Interviewer: The target is a GNAT family acetyltransferase from Alphaproteobacteria. Its site, mostly helical, mixes small hydrophobic patches with acidic side chains. How does a binder cover the former while accommodating the charges?

The target sequence: MTAVTLDASGLRLRSTDIADLTFVREAESAPENRAFVGQWTEAEHAACMDDADCRHLVIEDPRNGELLGYVVLQGLRDPSRAMLLRRLVVARKGRGAGPRAVEAVIRHCFDDCGLHRLWLEVREDNPAARRIYERFGFVTEGRQRESVKVGESYVDTLWMSMLENEYAARSRSASKIAPRWSDLR

The starting minibinder, 90 residues long: MRKKYEVELEPSPRRSSKAKKYRSKKDGTLFIIFEDKKGDLHLYSYNKKTKRSFSGKRKKSEKSKYFVDSKGRKLELVRERKNKAIFYID

Here is the predicted structure of the unmutated complex.
């Protein structure tokens, strides 16, 4: 199966189309995202879309089709059932899309992909992203000291993960796992 | 000196994109041609081993065969047949 469409947490995650790449580039290069997200060319995004190990998805509002961001997952063919959340980029801040997108990705990875482990790296100086991942139960596994140069300084990255048994436990407490995004302002 | 790529059309699962995907059997270089809603033609090319990438465009109404990226690099589509194409990369 080469195409994905799912609705979760009030969002739609669907396979990226070549026509979406202008939006994808605009979202990642926006000032609020550029500091924290690597910059790929359209050709690099398209190569990810062509890679069987990679899943490239856009986030859209299922009610009107508005593009809200994009996601890149890597490791679909990993025999250890571990996948990297390589990118999660929200185009418009302040609309609650970030936490909802994280929840949708978590559900997709564990429920649809059958993962054992979902992991990510987040810059230490990105507290908004760190707070979201911690709220959903990601566990910090380590710190990569001075792994990113920012201007004249260096910052650390945190390595975080979630395991399938942790996801299952939180799913049994679904009312506590599905926060109202309007309360996260 | 220009590099010649003889490439073959591959199936695309994305009919809505109006995209054509080609691949070089020689080194696996990917080429994608896509016409957007404004009538601009885009060419994306990538080689996984060398990490060489190209993202350029031209207007469909232009007579030039060249796609030009943001740095002025050129890629030429010389010939396109039913299931094959020839590209030149500077």

Designer: It lays a β-sheet across the site, offering hydrophobic side chains and positive charges. All structures and binding outcomes here are computed predictions, not measurements.

Interviewer: Take the binder mutant K48→S + S55→L. K48 forms a salt bridge with target D51, and S55 hydrogen-bonds to the backbone of target A43.

Designer: It scores far below the start, with no reliable placement on the target. Both polar links are removed together, so either could be responsible.

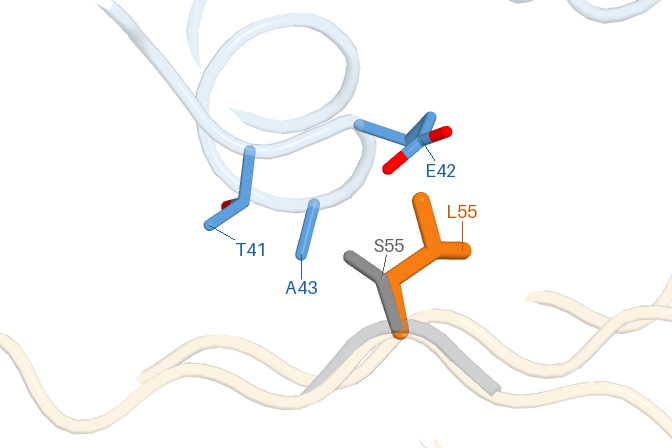
S55→L overlaid on the earlier pose near target T41, E42 and A43, with the old side chain gray, the new orange and target residues blue. Dashes in these pictures mark polar contacts in a single prediction; only those that persist from model to model count as bonds in the text.

Interviewer: And F34→L + S55→G? F34 rests against target I18 and A19.

Designer: Another large predicted loss, again without a trustworthy pose. Leucine offers less surface than the ring and glycine lacks the hydroxyl, but their effects can't be separated.

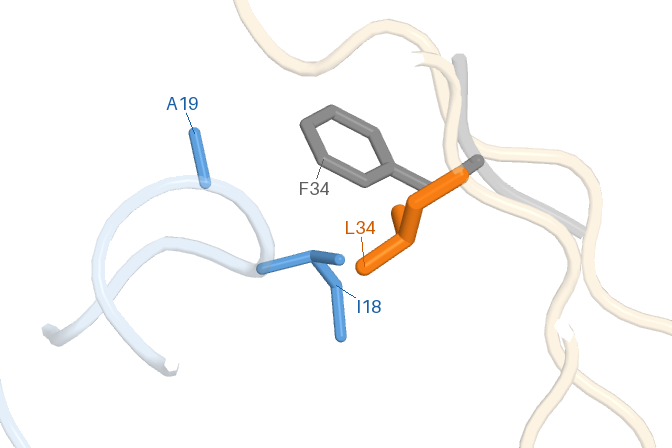
F34→L overlaid on the earlier pose, beside target I18 and A19.

Interviewer: What about H42→K, where the binder's histidine has no lasting contact?

Designer: It scores about level with the start and isn't kept. The lysine only grazes target T22, probably too little to matter.

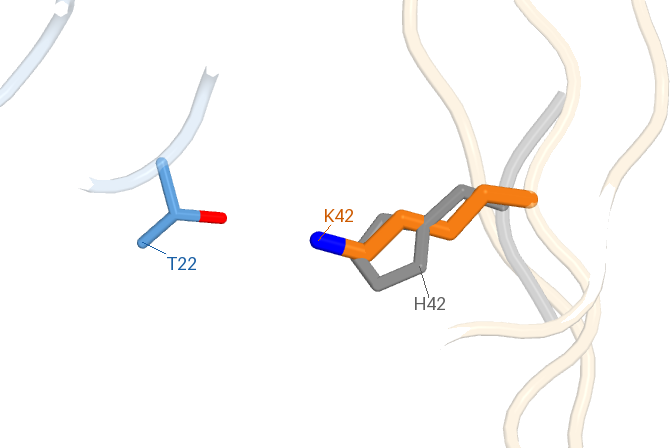
H42→K near target T22.

Interviewer: K21→V replaces a lysine that pairs with target D50.

Designer: That's a predicted loss. Valine finds no stable partner, and although the binder's R14 and A19 pick up contacts, they apparently don't replace the salt bridge.

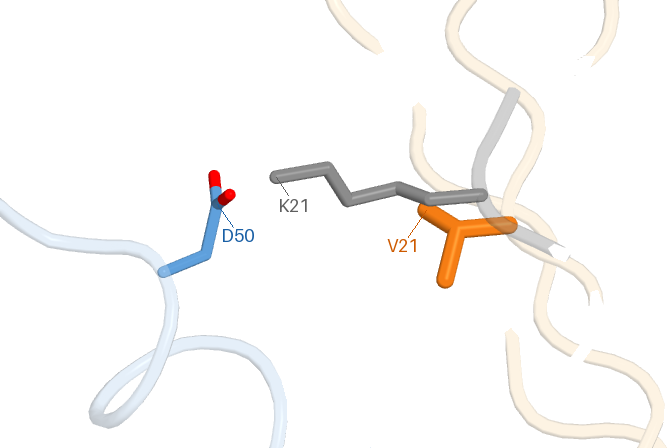
K21→V near target D50.

Interviewer: How about F54→L + S55→D? F54 brushes target A43, and S55 bonds to its backbone.

Designer: This scores above the start and becomes the current lead. L54 still only brushes A43. D55 sits against target T41 and E42 and hydrogen-bonds to the backbone of E42 and A43, while binder Y44 gains a bond to E42. Carboxylates suit the exposed backbone NH groups at a helix's beginning, which may outweigh repulsion from E42, though neither mutation is tested alone.

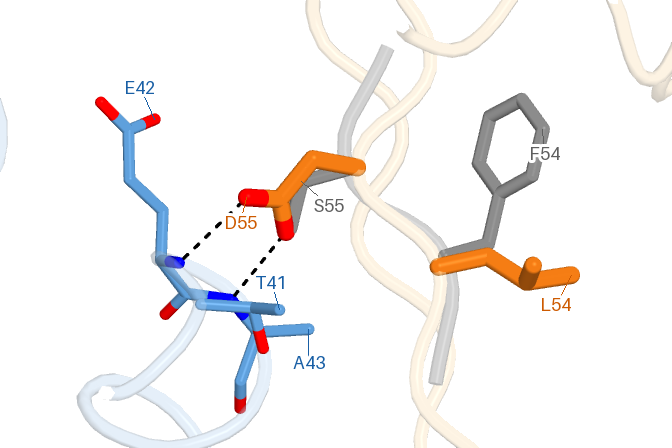
F54→L + S55→D beside target T41, E42 and A43.

Interviewer: On that lead, F34→T changes the ring covering target I18 and A19.

Designer: The predicted loss is large, and no dependable pose emerges. Threonine is probably too small and polar to cover that patch.

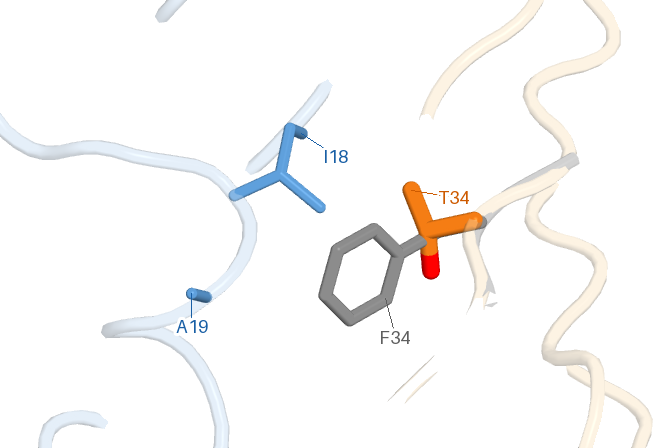
F34→T overlaid on the earlier pose, beside target I18 and A19.

Interviewer: And L54→K, where leucine just skims target A43?

Designer: It scores far below the current lead. Lysine skims A43 too, and binder Y44 gains contact with target I18, so the contacts don't explain the drop.

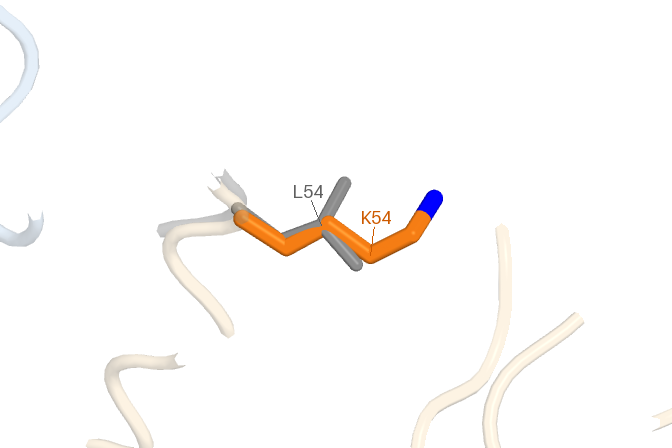
L54→K, with no target residue close enough to draw.

Interviewer: F34→Y adds a hydroxyl to the ring over target I18 and A19.

Designer: The prediction is essentially unchanged, so F34 stays. Tyrosine covers the same residues, suggesting that the ring does the work.

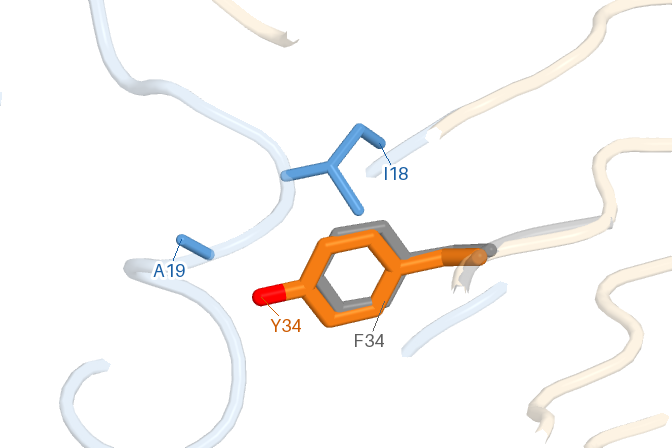
F34→Y against target I18 and A19.

Interviewer: What of R14→K + S53→V? The binder's R14 lightly touches target A3, S15 and D17. S53 hydrogen-bonds to target T41 and lies against it and E44.

Designer: A large predicted loss, with the pose left uncertain. I suspect the missing serine hydroxyl, since lysine preserves the charge at 14, but this pair can't establish that.

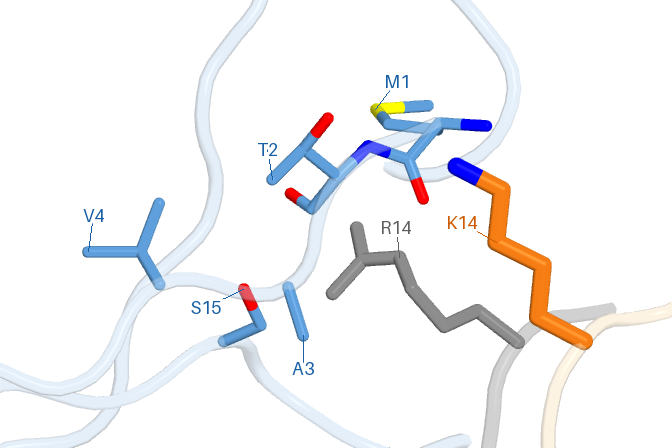
R14→K overlaid on the earlier pose, near target A3 and S15.

Interviewer: Consider S16→H + D55→E. S16 has no regular partner, while D55 bonds to the backbone of target E42 and A43.

Designer: This mutant scores far below the current lead. H16 finds no partner either, and E55 keeps those bonds while adding a salt bridge to target R25. The longer side chain may fit poorly, but the contacts give no clear explanation, and histidine could contribute.

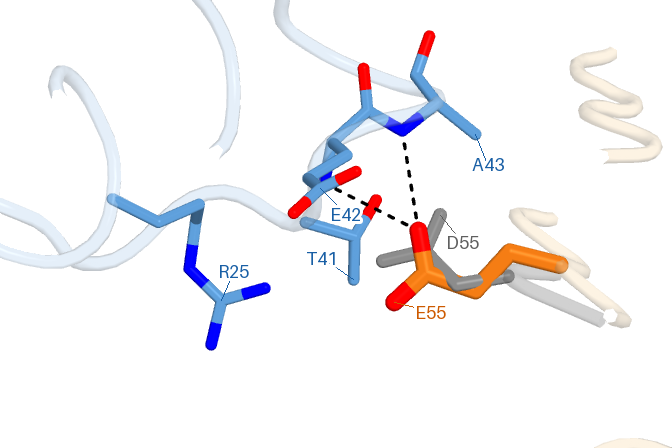
D55→E among target R25, T41, E42 and A43.

Interviewer: And R14→K + R15→K in the binder's loop? R14 has only those light contacts, and R15 nothing persistent.

Designer: It scores about even and isn't kept. K14 has no consistent contact, K15 grazes target D17, and binder D55 pairs with target R25. Lysine seems tolerable at 14, which strengthens the suspicion about S53→V.

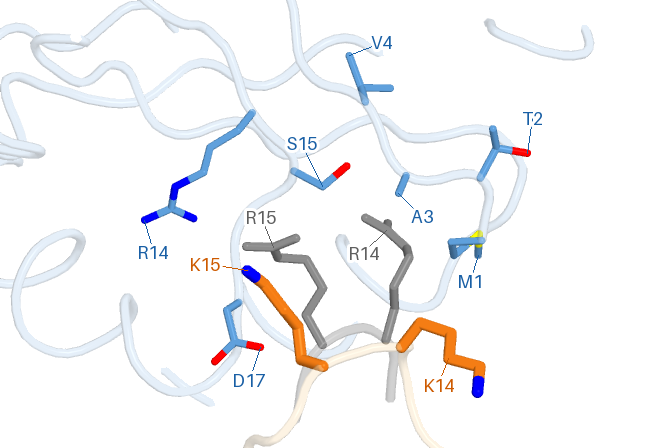
R14→K + R15→K near target A3, R14, S15 and D17.

Interviewer: Then L30→I + S53→D? L30 lies against target A47 and D50, and S53 against T41 and E44.

Designer: The predicted loss is large, and the binder can't be placed reliably. Aspartate may be repelled by target E44, though isoleucine's different branching could also matter.

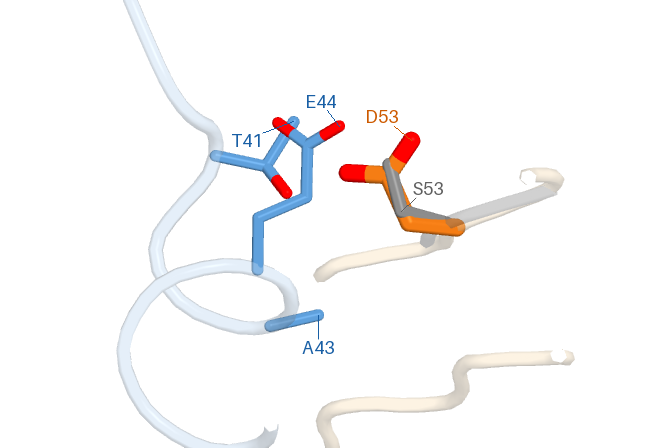
S53→D overlaid on the earlier pose, near target T41, A43 and E44.

Interviewer: R14→Y replaces the binder arginine that skims target A3, S15 and D17.

Designer: That's a predicted gain, making this the current lead. Y14 settles against target I18 and M49, binder R15 gains a backbone hydrogen bond with target D17, and binder Y44 contacts I18. The ring probably buries hydrophobic surface that arginine leaves exposed.

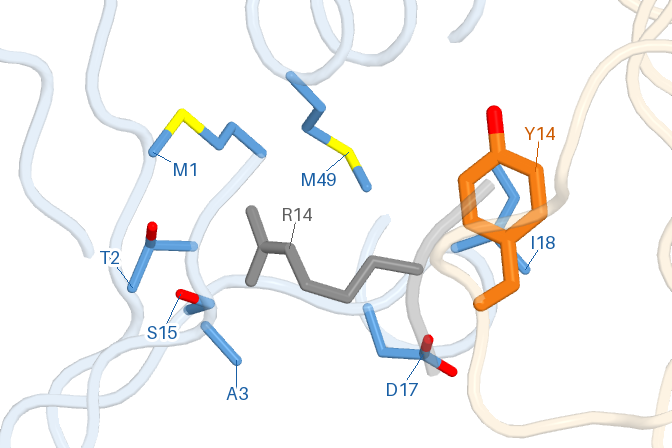
R14→Y with target D17, I18 and M49.

Interviewer: What about R15→Q? That arginine now lies against and bonds to target D17, though close to the target's own R14.

Designer: It scores below the current lead. The backbone bond survives, but the packing against D17 goes. Despite new contacts elsewhere, binder L30, I32 and F34 each lose one. Positive charge near D17 may help seat the loop.

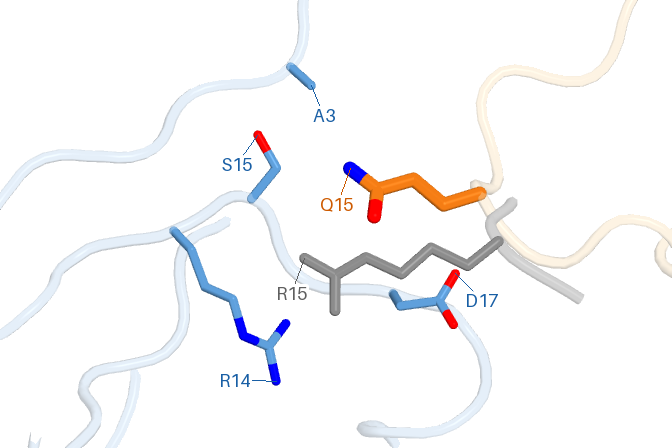
R15→Q near target R14, S15 and D17.

Interviewer: And F34→I, at the position over target I18 and A19?

Designer: A predicted loss, although isoleucine touches both residues. With tyrosine tolerated and threonine not, a broad aromatic face seems to fit better than a branched side chain.

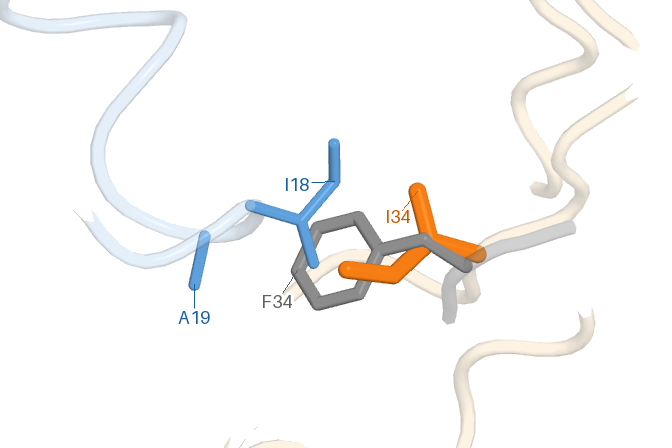
F34→I against target I18 and A19.

Interviewer: D55→F replaces the aspartate bonded to the backbone of target E42 and A43, near E42's negative charge.

Designer: It scores far below the current lead. Phenylalanine touches only target T41. The repulsion is gone, but so are the hydrogen bonds, which likely matter more.

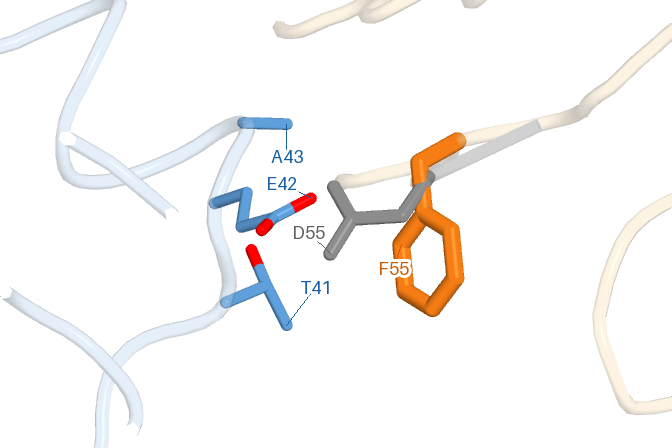
D55→F beside target T41, E42 and A43.

Interviewer: L30→G removes the side chain lying on target A47 and D50.

Designer: The result is a predicted loss. Glycine holds no contact, binder Y46 trades target E44 for A46 and D50, and binder S53 also loses E44. That rearrangement apparently can't make up for leucine's bulk.

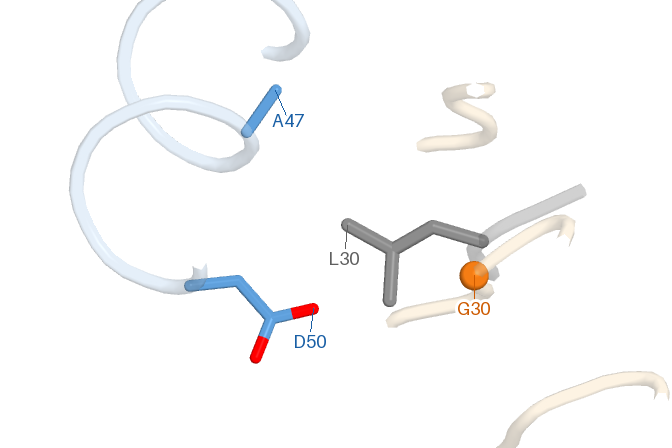
L30→G near target A47 and D50.

Interviewer: How does Y14→L + L30→K fare? Y14 covers target I18 and M49, and L30 covers A47 and D50.

Designer: It scores far below the current lead. L14 reaches only I18, and binder R15 loses its bond to target D17. K30 forms a salt bridge with D50, but binder R23 loses its own, and Y46 again shifts toward D50. Hydrophobic cover seems to be surrendered for a mere exchange of bridges, though neither mutation can be blamed alone.

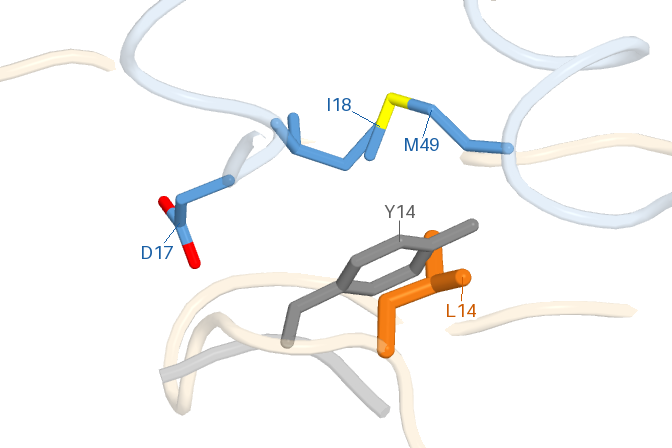
Y14→L near target D17, I18 and M49.

Interviewer: Which design comes out best overall?

Designer: The one carrying R14→Y + F54→L + S55→D. It scores far above the start, with a confidently predicted interface.

Its sequence: MRKKYEVELEPSPYRSSKAKKYRSKKDGTLFIIFEDKKGDLHLYSYNKKTKRSLDGKRKKSEKSKYFVDSKGRKLELVRERKNKAIFYID

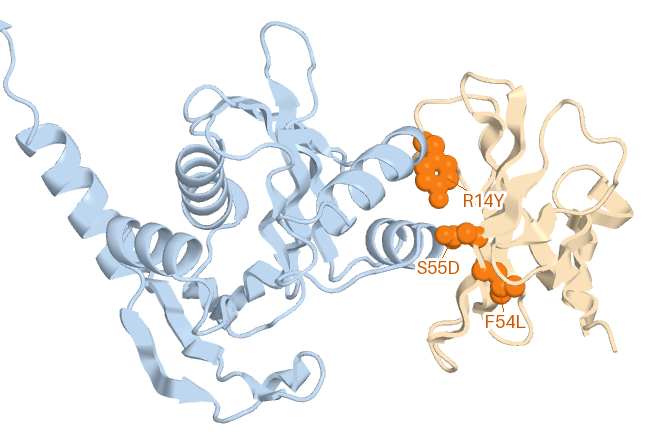
The final complex, with the target pale blue, the binder pale orange and side chains that differ from the start as orange spheres.

Interviewer: So what does this target want from a binder?

Designer: The predictions favor aromatic rings around target I18: tyrosine at binder position 14, reaching M49, and phenylalanine or tyrosine at 34, reaching A19. They favor aspartate at 55 for the backbone of target E42 and A43, alongside leucine at 54 and probably serine at 53 for target T41. Target D50 suits the binder's K21 and R23, with L30 packed beside them, and target D17 suits R15. The binder's I32, Y44, Y46 and K48 complete the interface, although neither they nor R23 are tested individually.

The predictions disfavor branched replacements at 34, lysine at 54, a hydrophobic ring at 55, glycine at 30, and neutralizing 15 or 21. An added salt bridge alone is no assurance of better predicted binding.